The starting design was an 87-residue minibinder against UDP-glycosyltransferase 83A1 from flowering plants (Mesangiospermae); the target sequence may represent just one domain.

Target: MSRPHLLVIPYPAQGHVMPLMELSHNLVDRGFKITFVNTEVTHKRVVASSSNMADYEEFIHLVSIPDGMQAGEDHNQHGKLIDSMLKVMPGHLENLIKKINESNSGHDRITCVIADEHLGWALEVAEKMSIPRAAFWPASTVLMALAFHIPKLIVDGIITAEGKVV

Starting design: MKKIELTDEDDALGLIFIFKSGRAGKLILFFDSEKNLEASGLILKELAKNISKEDLEKLEKEVEEKYGKNKKIIKLFEIFKEYVLSQ

The binder's second strand lay alongside a target strand, with A24, K26 and I28 making backbone hydrogen bonds to target A139, W137 and A135. Binder F30 packed against target R133 to A135, while D32 and N36 made polar contacts with target R133. Nearby, binder F19 rested on the target helix bearing P19, E22 and L23, and the binder's first helix reached target P132, F32 and R30.

All structures and binding effects here came from computation, not measurement. Each design carried two edits to the running best, initially this starting design.

## Design 1: K35E and I79E

The binder bearing K35E and I79E was predicted to stick to the target better than the starting design, and both edits were kept. K35, in the first helix, had grazed target S130 and P132; E35 grazed only P132. Position 79, in the third helix, made no steady contact either way. The pose shifted, moving binder L47 from target R30 to target L27. Both edits added negative charge, but the contacts did not explain the gain.

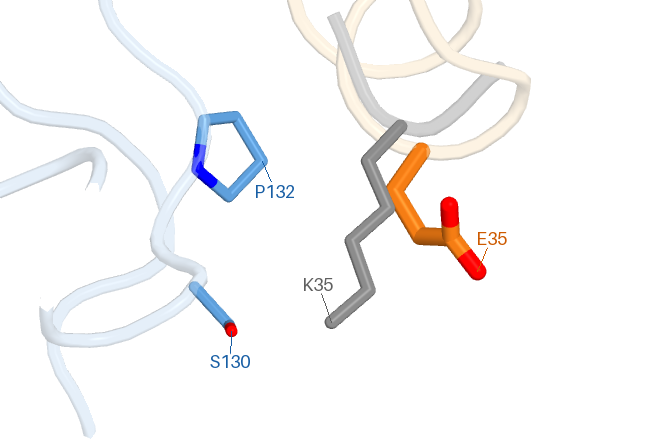
K35E beside target S130 and P132, with the old side chain gray, the new one orange and target residues blue. These views use one predicted model apiece and draw its polar contacts as dashes; the description keeps to bonds found in a majority of the models.

## Design 2: A24P and G41F

The A24P and G41F variant looked like a better binder in the models and became the running best. A24, in the second strand, had made a backbone hydrogen bond with target A139 and packed on M144; P24 only brushed target P138 to T141. Position 41, in the first helix, had no steady contact before or after. Proline stiffens a backbone and replacing glycine often stabilizes a helix, so the benefit may have lain in the binder's own shape.

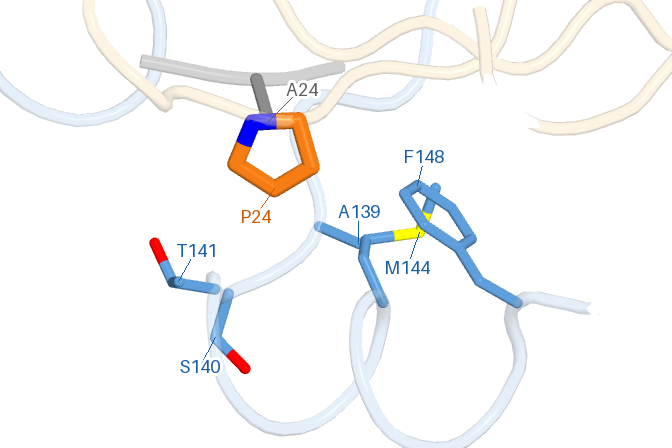
A24P near target A139, S140, T141, M144 and F148.

## Design 3: M1I and E46Q

The predicted outcome of M1I and E46Q for target engagement was a large loss. Neither residue at position 1 held a steady contact. In the first helix, Q46 kept the backbone hydrogen bond to target R30 and the packing on R30 and F32. The pose shifted and binder L47 left target R30, but these small changes did not account for such a drop.

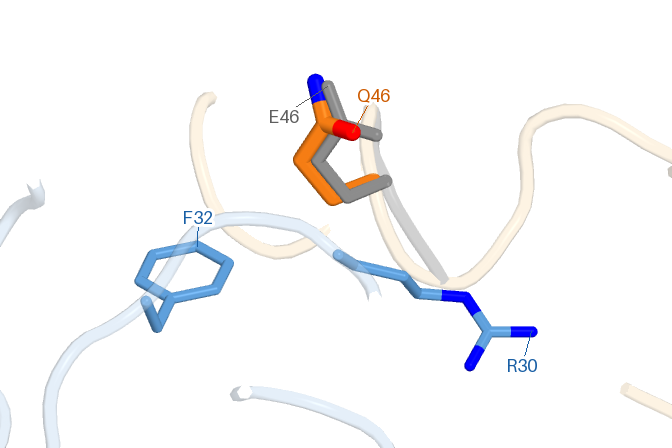
E46Q by target R30 and F32, with the old binder laid onto the new pose.

## Design 4: F19Y and S21I

With F19Y and S21I in place, predicted binding fell sharply, and the binder could not be placed reliably. F19, in the first strand, had packed on target E22 and L23, and loop residue S21 had hydrogen-bonded to E22. Isoleucine cannot replace serine's hydroxyl, while tyrosine may have pushed a polar group into a greasy contact. Either could have been responsible.

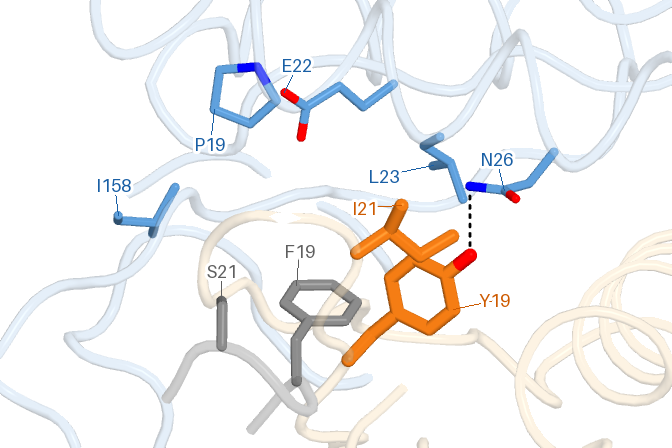
F19Y and S21I near target P19, E22, L23, N26 and I158.

## Design 5: I4L and E35A

The binder bearing I4L and E35A was expected to hold the target less well than the running best. Loop position 4 had no steady contact with either side chain, and A35 skimmed target P132 as E35 had. The pose moved, but the contacts offered no clear cause.

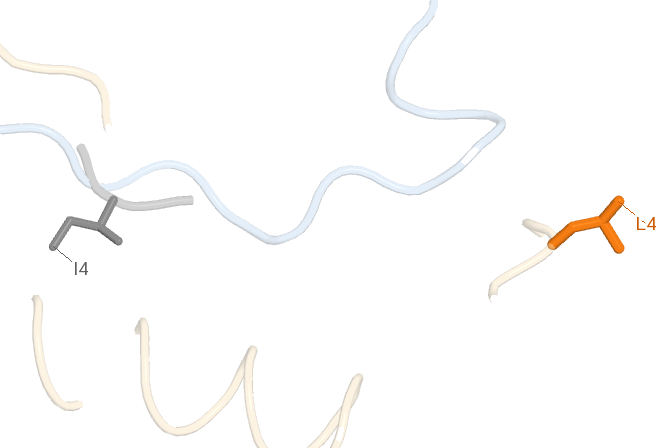
I4L, with the old binder laid onto the new pose and no target residue close enough to draw.

## Design 6: G25D and L27E

The G25D and L27E variant looked like a far worse binder, with no trustworthy modelled pose. Both positions lay in the second strand, where G25 had sat lightly against target F136 and W137, and binder L27 had packed on target A134 and F136. Burying carboxylates against this nonpolar surface would strip away their water without supplying a partner, a likely reason for the loss.

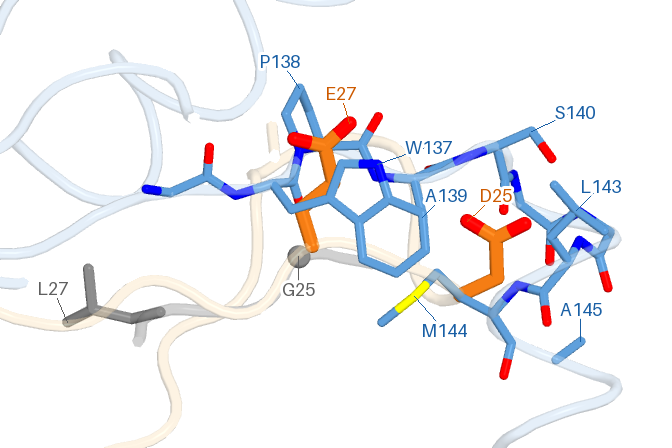
L27E and G25D along target F136 to A145, with the variant laid onto the earlier design's pose.

## Design 7: R23G and D55M

For R23G and D55M, the computed outcome was a large loss of engagement. R23, in the second strand, had packed on target P19 and formed a salt bridge with E22; glycine did neither. In the second helix, M55 lost the faint touch of D55 on target K152. The pose shifted and binder L27 came off target F136. Removing arginine's packing and charge, and loosening the strand with glycine, plausibly contributed.

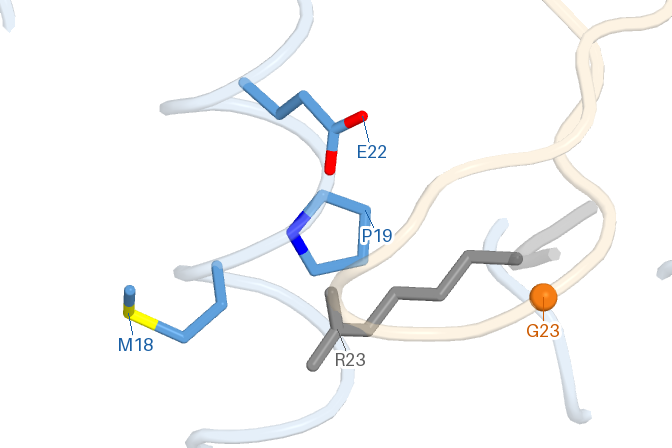
R23G near target M18, P19 and E22.

## Design 8: M1F and D32N

With M1F and D32N in place, predicted binding fell. F1, like M1, found no steady partner. Loop residue D32 had formed a salt bridge with target R133, whereas neutral N32 hardly reached it, and binder N36 also lost a hydrogen bond to that arginine. Weaker pairing with R133 may have outweighed the relief of repulsion between D32 and target E127.

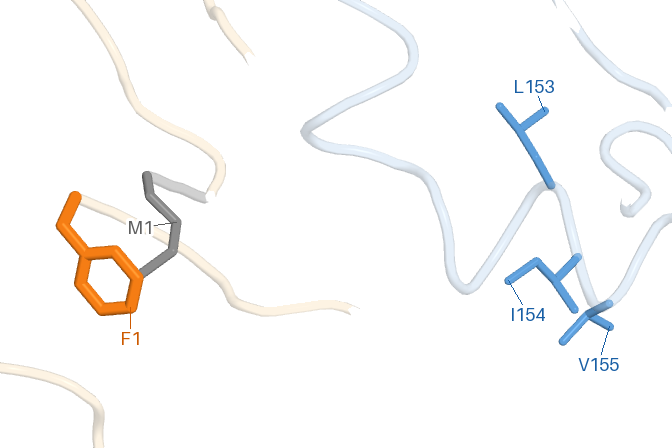
M1F, shown with target L153, I154 and V155.

## Design 9: L27V and N36Y

The binder bearing L27V and N36Y was predicted to stick far worse than the running best, and its position became uncertain. Binder L27 had packed on target A134 and F136, while N36, in the first helix, had packed on target P132 and hydrogen-bonded to R133. Valine may have been too short for the first site, or tyrosine too bulky for the second.

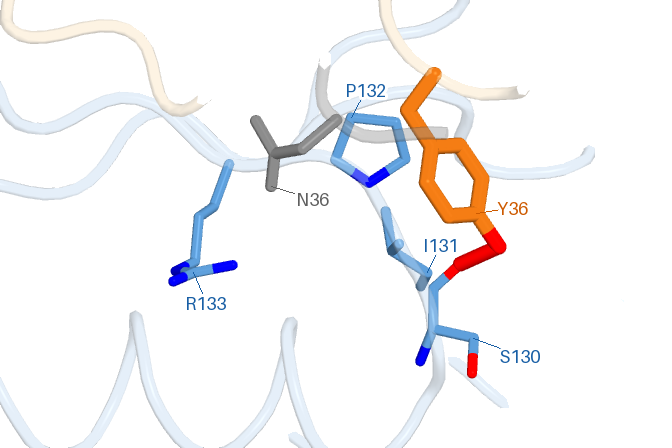
N36Y beside target S130, I131, P132 and R133.

## Design 10: K2P and N36K

The K2P and N36K variant looked like a much poorer binder in the models. P2 lost the packing of loop residue K2 on target I159. K36 lay along target S130 to P132, but replaced asparagine's hydrogen bonds to R133 with a nearby positive charge. Together with N36Y, this suggested that the site suited a compact, neutral hydrogen-bonding side chain, though neither edit was tested alone.

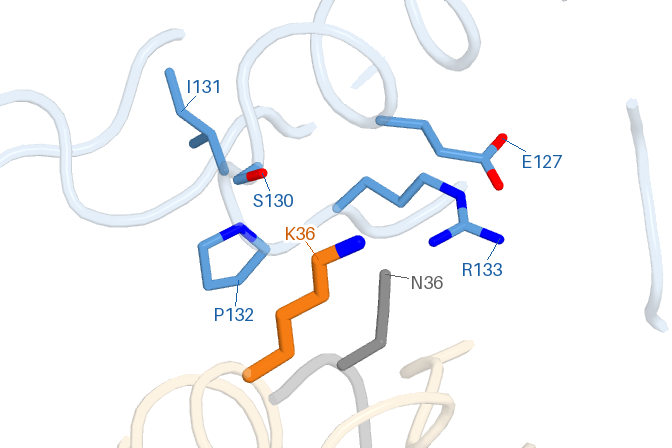
N36K near target E127 and S130 to R133.

## Design 11: P24S and F30G

The predicted outcome of P24S and F30G was a steep loss. S24 gained hydrogen bonds to the backbone of target A139, S140 and T141. Farther along the second strand, however, G30 merely grazed target R133, where F30 had covered R133 to A135. Losing the aromatic ring, and putting flexible glycine in a strand, probably cost more than the new bonds returned.

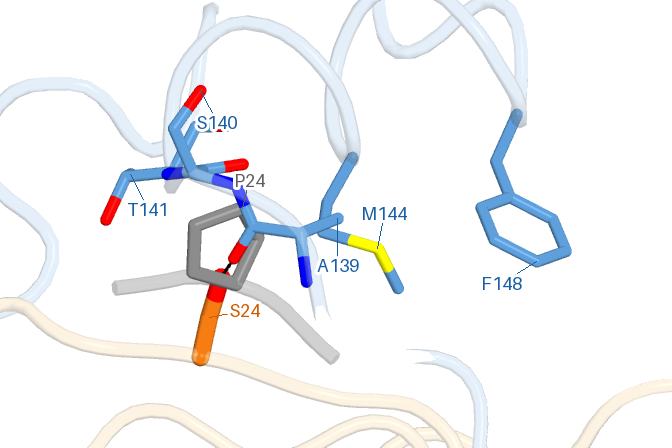
P24S near target A139, S140, T141, M144 and F148.

## Design 12: D32N and A39D

With D32N and A39D in place, computed binding dropped far below the running best. N32 again gave up the salt bridge with target R133. In the first helix, D39 traded alanine's packing on target P132 for packing on T111 and a salt bridge with R109, while binder N36 lost its hydrogen bonds to R133. The new ion pair apparently could not make up for the disruption around R133.

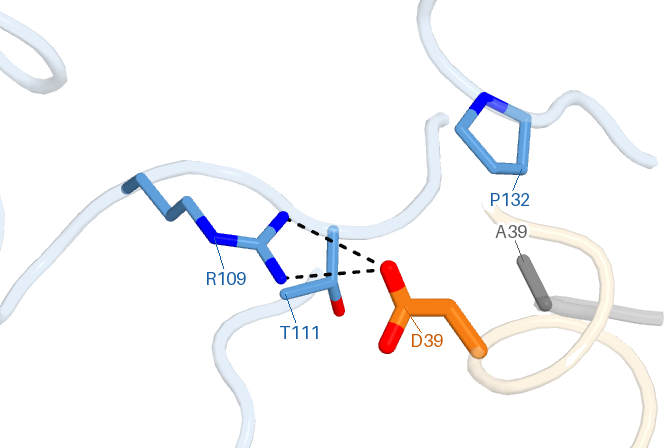
A39D near target R109, T111 and P132.

## Design 13: K26A and A39H

The binder bearing K26A and A39H was predicted to stick better than the running best, and took its place. A26 kept the second strand's backbone hydrogen bond with target W137, although lysine's packing there was lost. H39 retained the contact with target P132, added packing on T111 and C112, and hydrogen-bonded to T111. Its polar ring plausibly filled space that alanine had left empty. Elsewhere, binder K2 gained a salt bridge with target E124, while binder R23 lost its bridge with target E22 and binder N36 lost a hydrogen bond to target R133, so those two bonds seemed dispensable here.

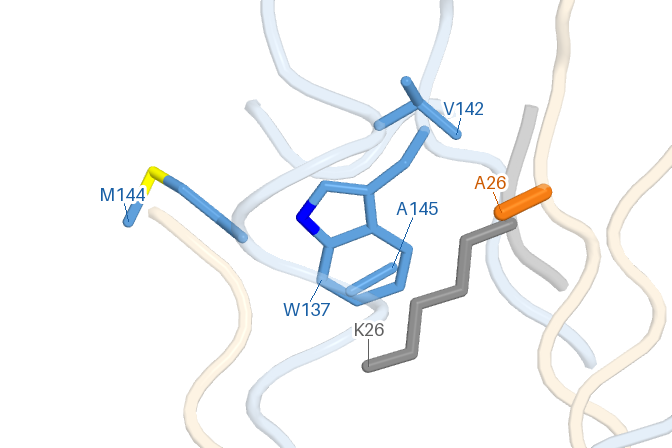
K26A near target W137, V142, M144 and A145.

## Design 14: E35K and E46R

The E35K and E46R variant looked neither better nor worse in the models, and was not kept. K35 stayed on target P132 but lost the salt bridge that E35 had by now formed with target R109. R46 preserved the contacts with target R30 and F32, adding packing on P4 and hydrogen bonds to the backbone of R30 and G31. Gains and losses may have cancelled.

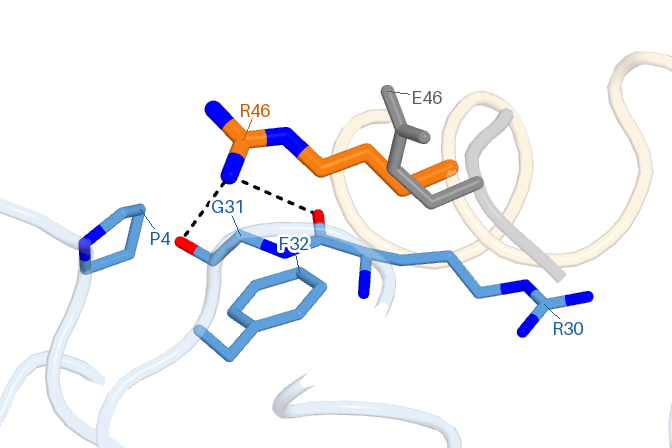
E46R near target P4, R30, G31 and F32.

## Design 15: G25R and F30V

For G25R and F30V, the predicted outcome was a large loss. R25 packed on target P19, F136 and P138 and hydrogen-bonded to the P138 backbone, but binder F19 lost its packing on target P19 and F136, suggesting that arginine had crowded it out. V30 retained target R133 but no longer covered A134 and A135, consistent with a need for a larger side chain.

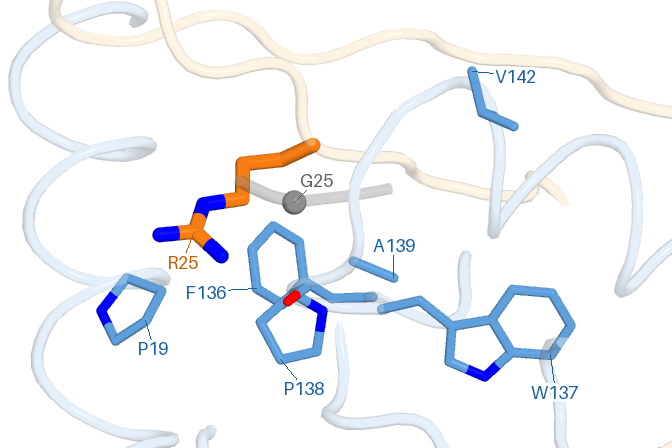
G25R among target P19, F136 to A139 and V142.

## Design 16: F17V and K49R

With F17V and K49R in place, predicted binding stayed about level, and the running best stood. F17, in the first strand, had packed on target F136; V17 only brushed F136 and V155. Loop residue R49 brought a positive charge near target R30, where K49 had made no steady contact. Binder I18 gained a backbone hydrogen bond with target V155, so strand pairing may have compensated for the missing ring.

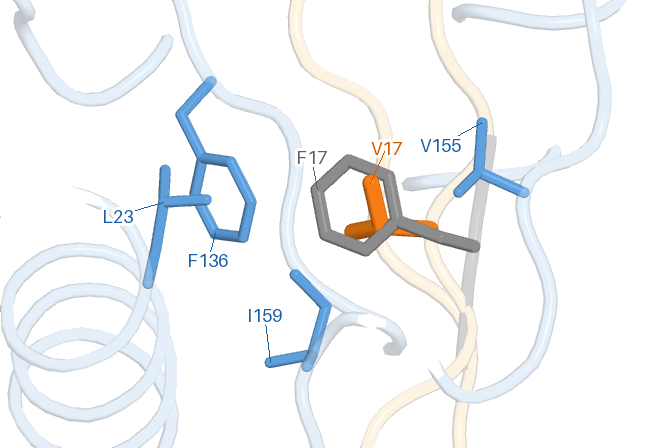
F17V near target L23, F136, V155 and I159.

## Design 17: L6F and L29D

The binder bearing L6F and L29D was expected to stick far worse than the running best, and yielded no dependable pose. Loop residue L6 had packed on target F148, and L29, in the second strand, had lightly touched target A134. Aspartate is a poor strand former and costly to bury, making it a plausible cause, although the bulkier F6 could also have interfered.

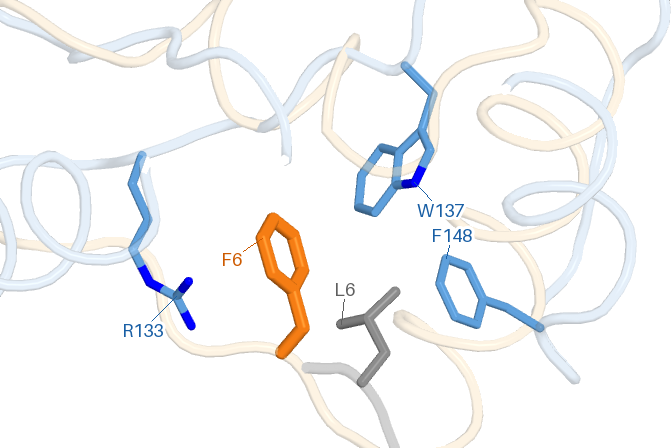
L6F near target R133, W137 and F148, with the variant laid onto the earlier design's pose.

## What the target wanted

The overall best was design 13, carrying K35E, I79E, A24P, G41F, K26A and A39H. It had a confidently modelled interface and was predicted to bind far better than the start.

Final design: MKKIELTDEDDALGLIFIFKSGRPGALILFFDSEENLEHSFLILKELAKNISKEDLEKLEKEVEEKYGKNKKIIKLFEEFKEYVLSQ

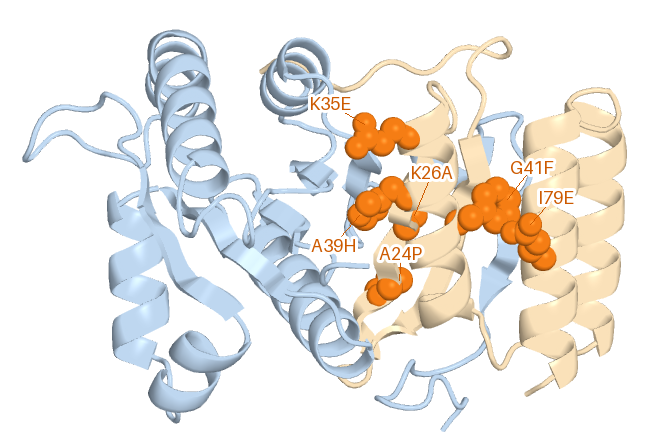
The final complex, with the target pale blue, the binder pale orange and side chains changed from the start as orange spheres.

Because edits came in pairs, individual preferences remained inferences. The predictions favored a binder that paired backbones with the target: P24, A26 and I28 with target A139, W137 and A135, and G14, I16 and I18 along target P151 to I159. They favored nonpolar side chains around that pairing, notably F19 on the target's P19 to L23 helix, leucine at binder position 27, and F30 over target R133 to A135, with glycine leaving room at position 25.

At the polar edges, the predictions favored binder S21 beside target E22, acidic D32 and compact N36 at target R133, and H39 against target T111, C112 and P132. Binder positions 17, 35 and 46 tolerated some changes, depending on the accompanying edit.

The predictions argued against charges at binder positions 25, 27 and 29, removing the R23 side chain, shrinking F30, neutralizing D32 and enlarging N36. Extra hydrogen bonds or salt bridges did not rescue designs that disturbed the central packing or the contacts around target R133.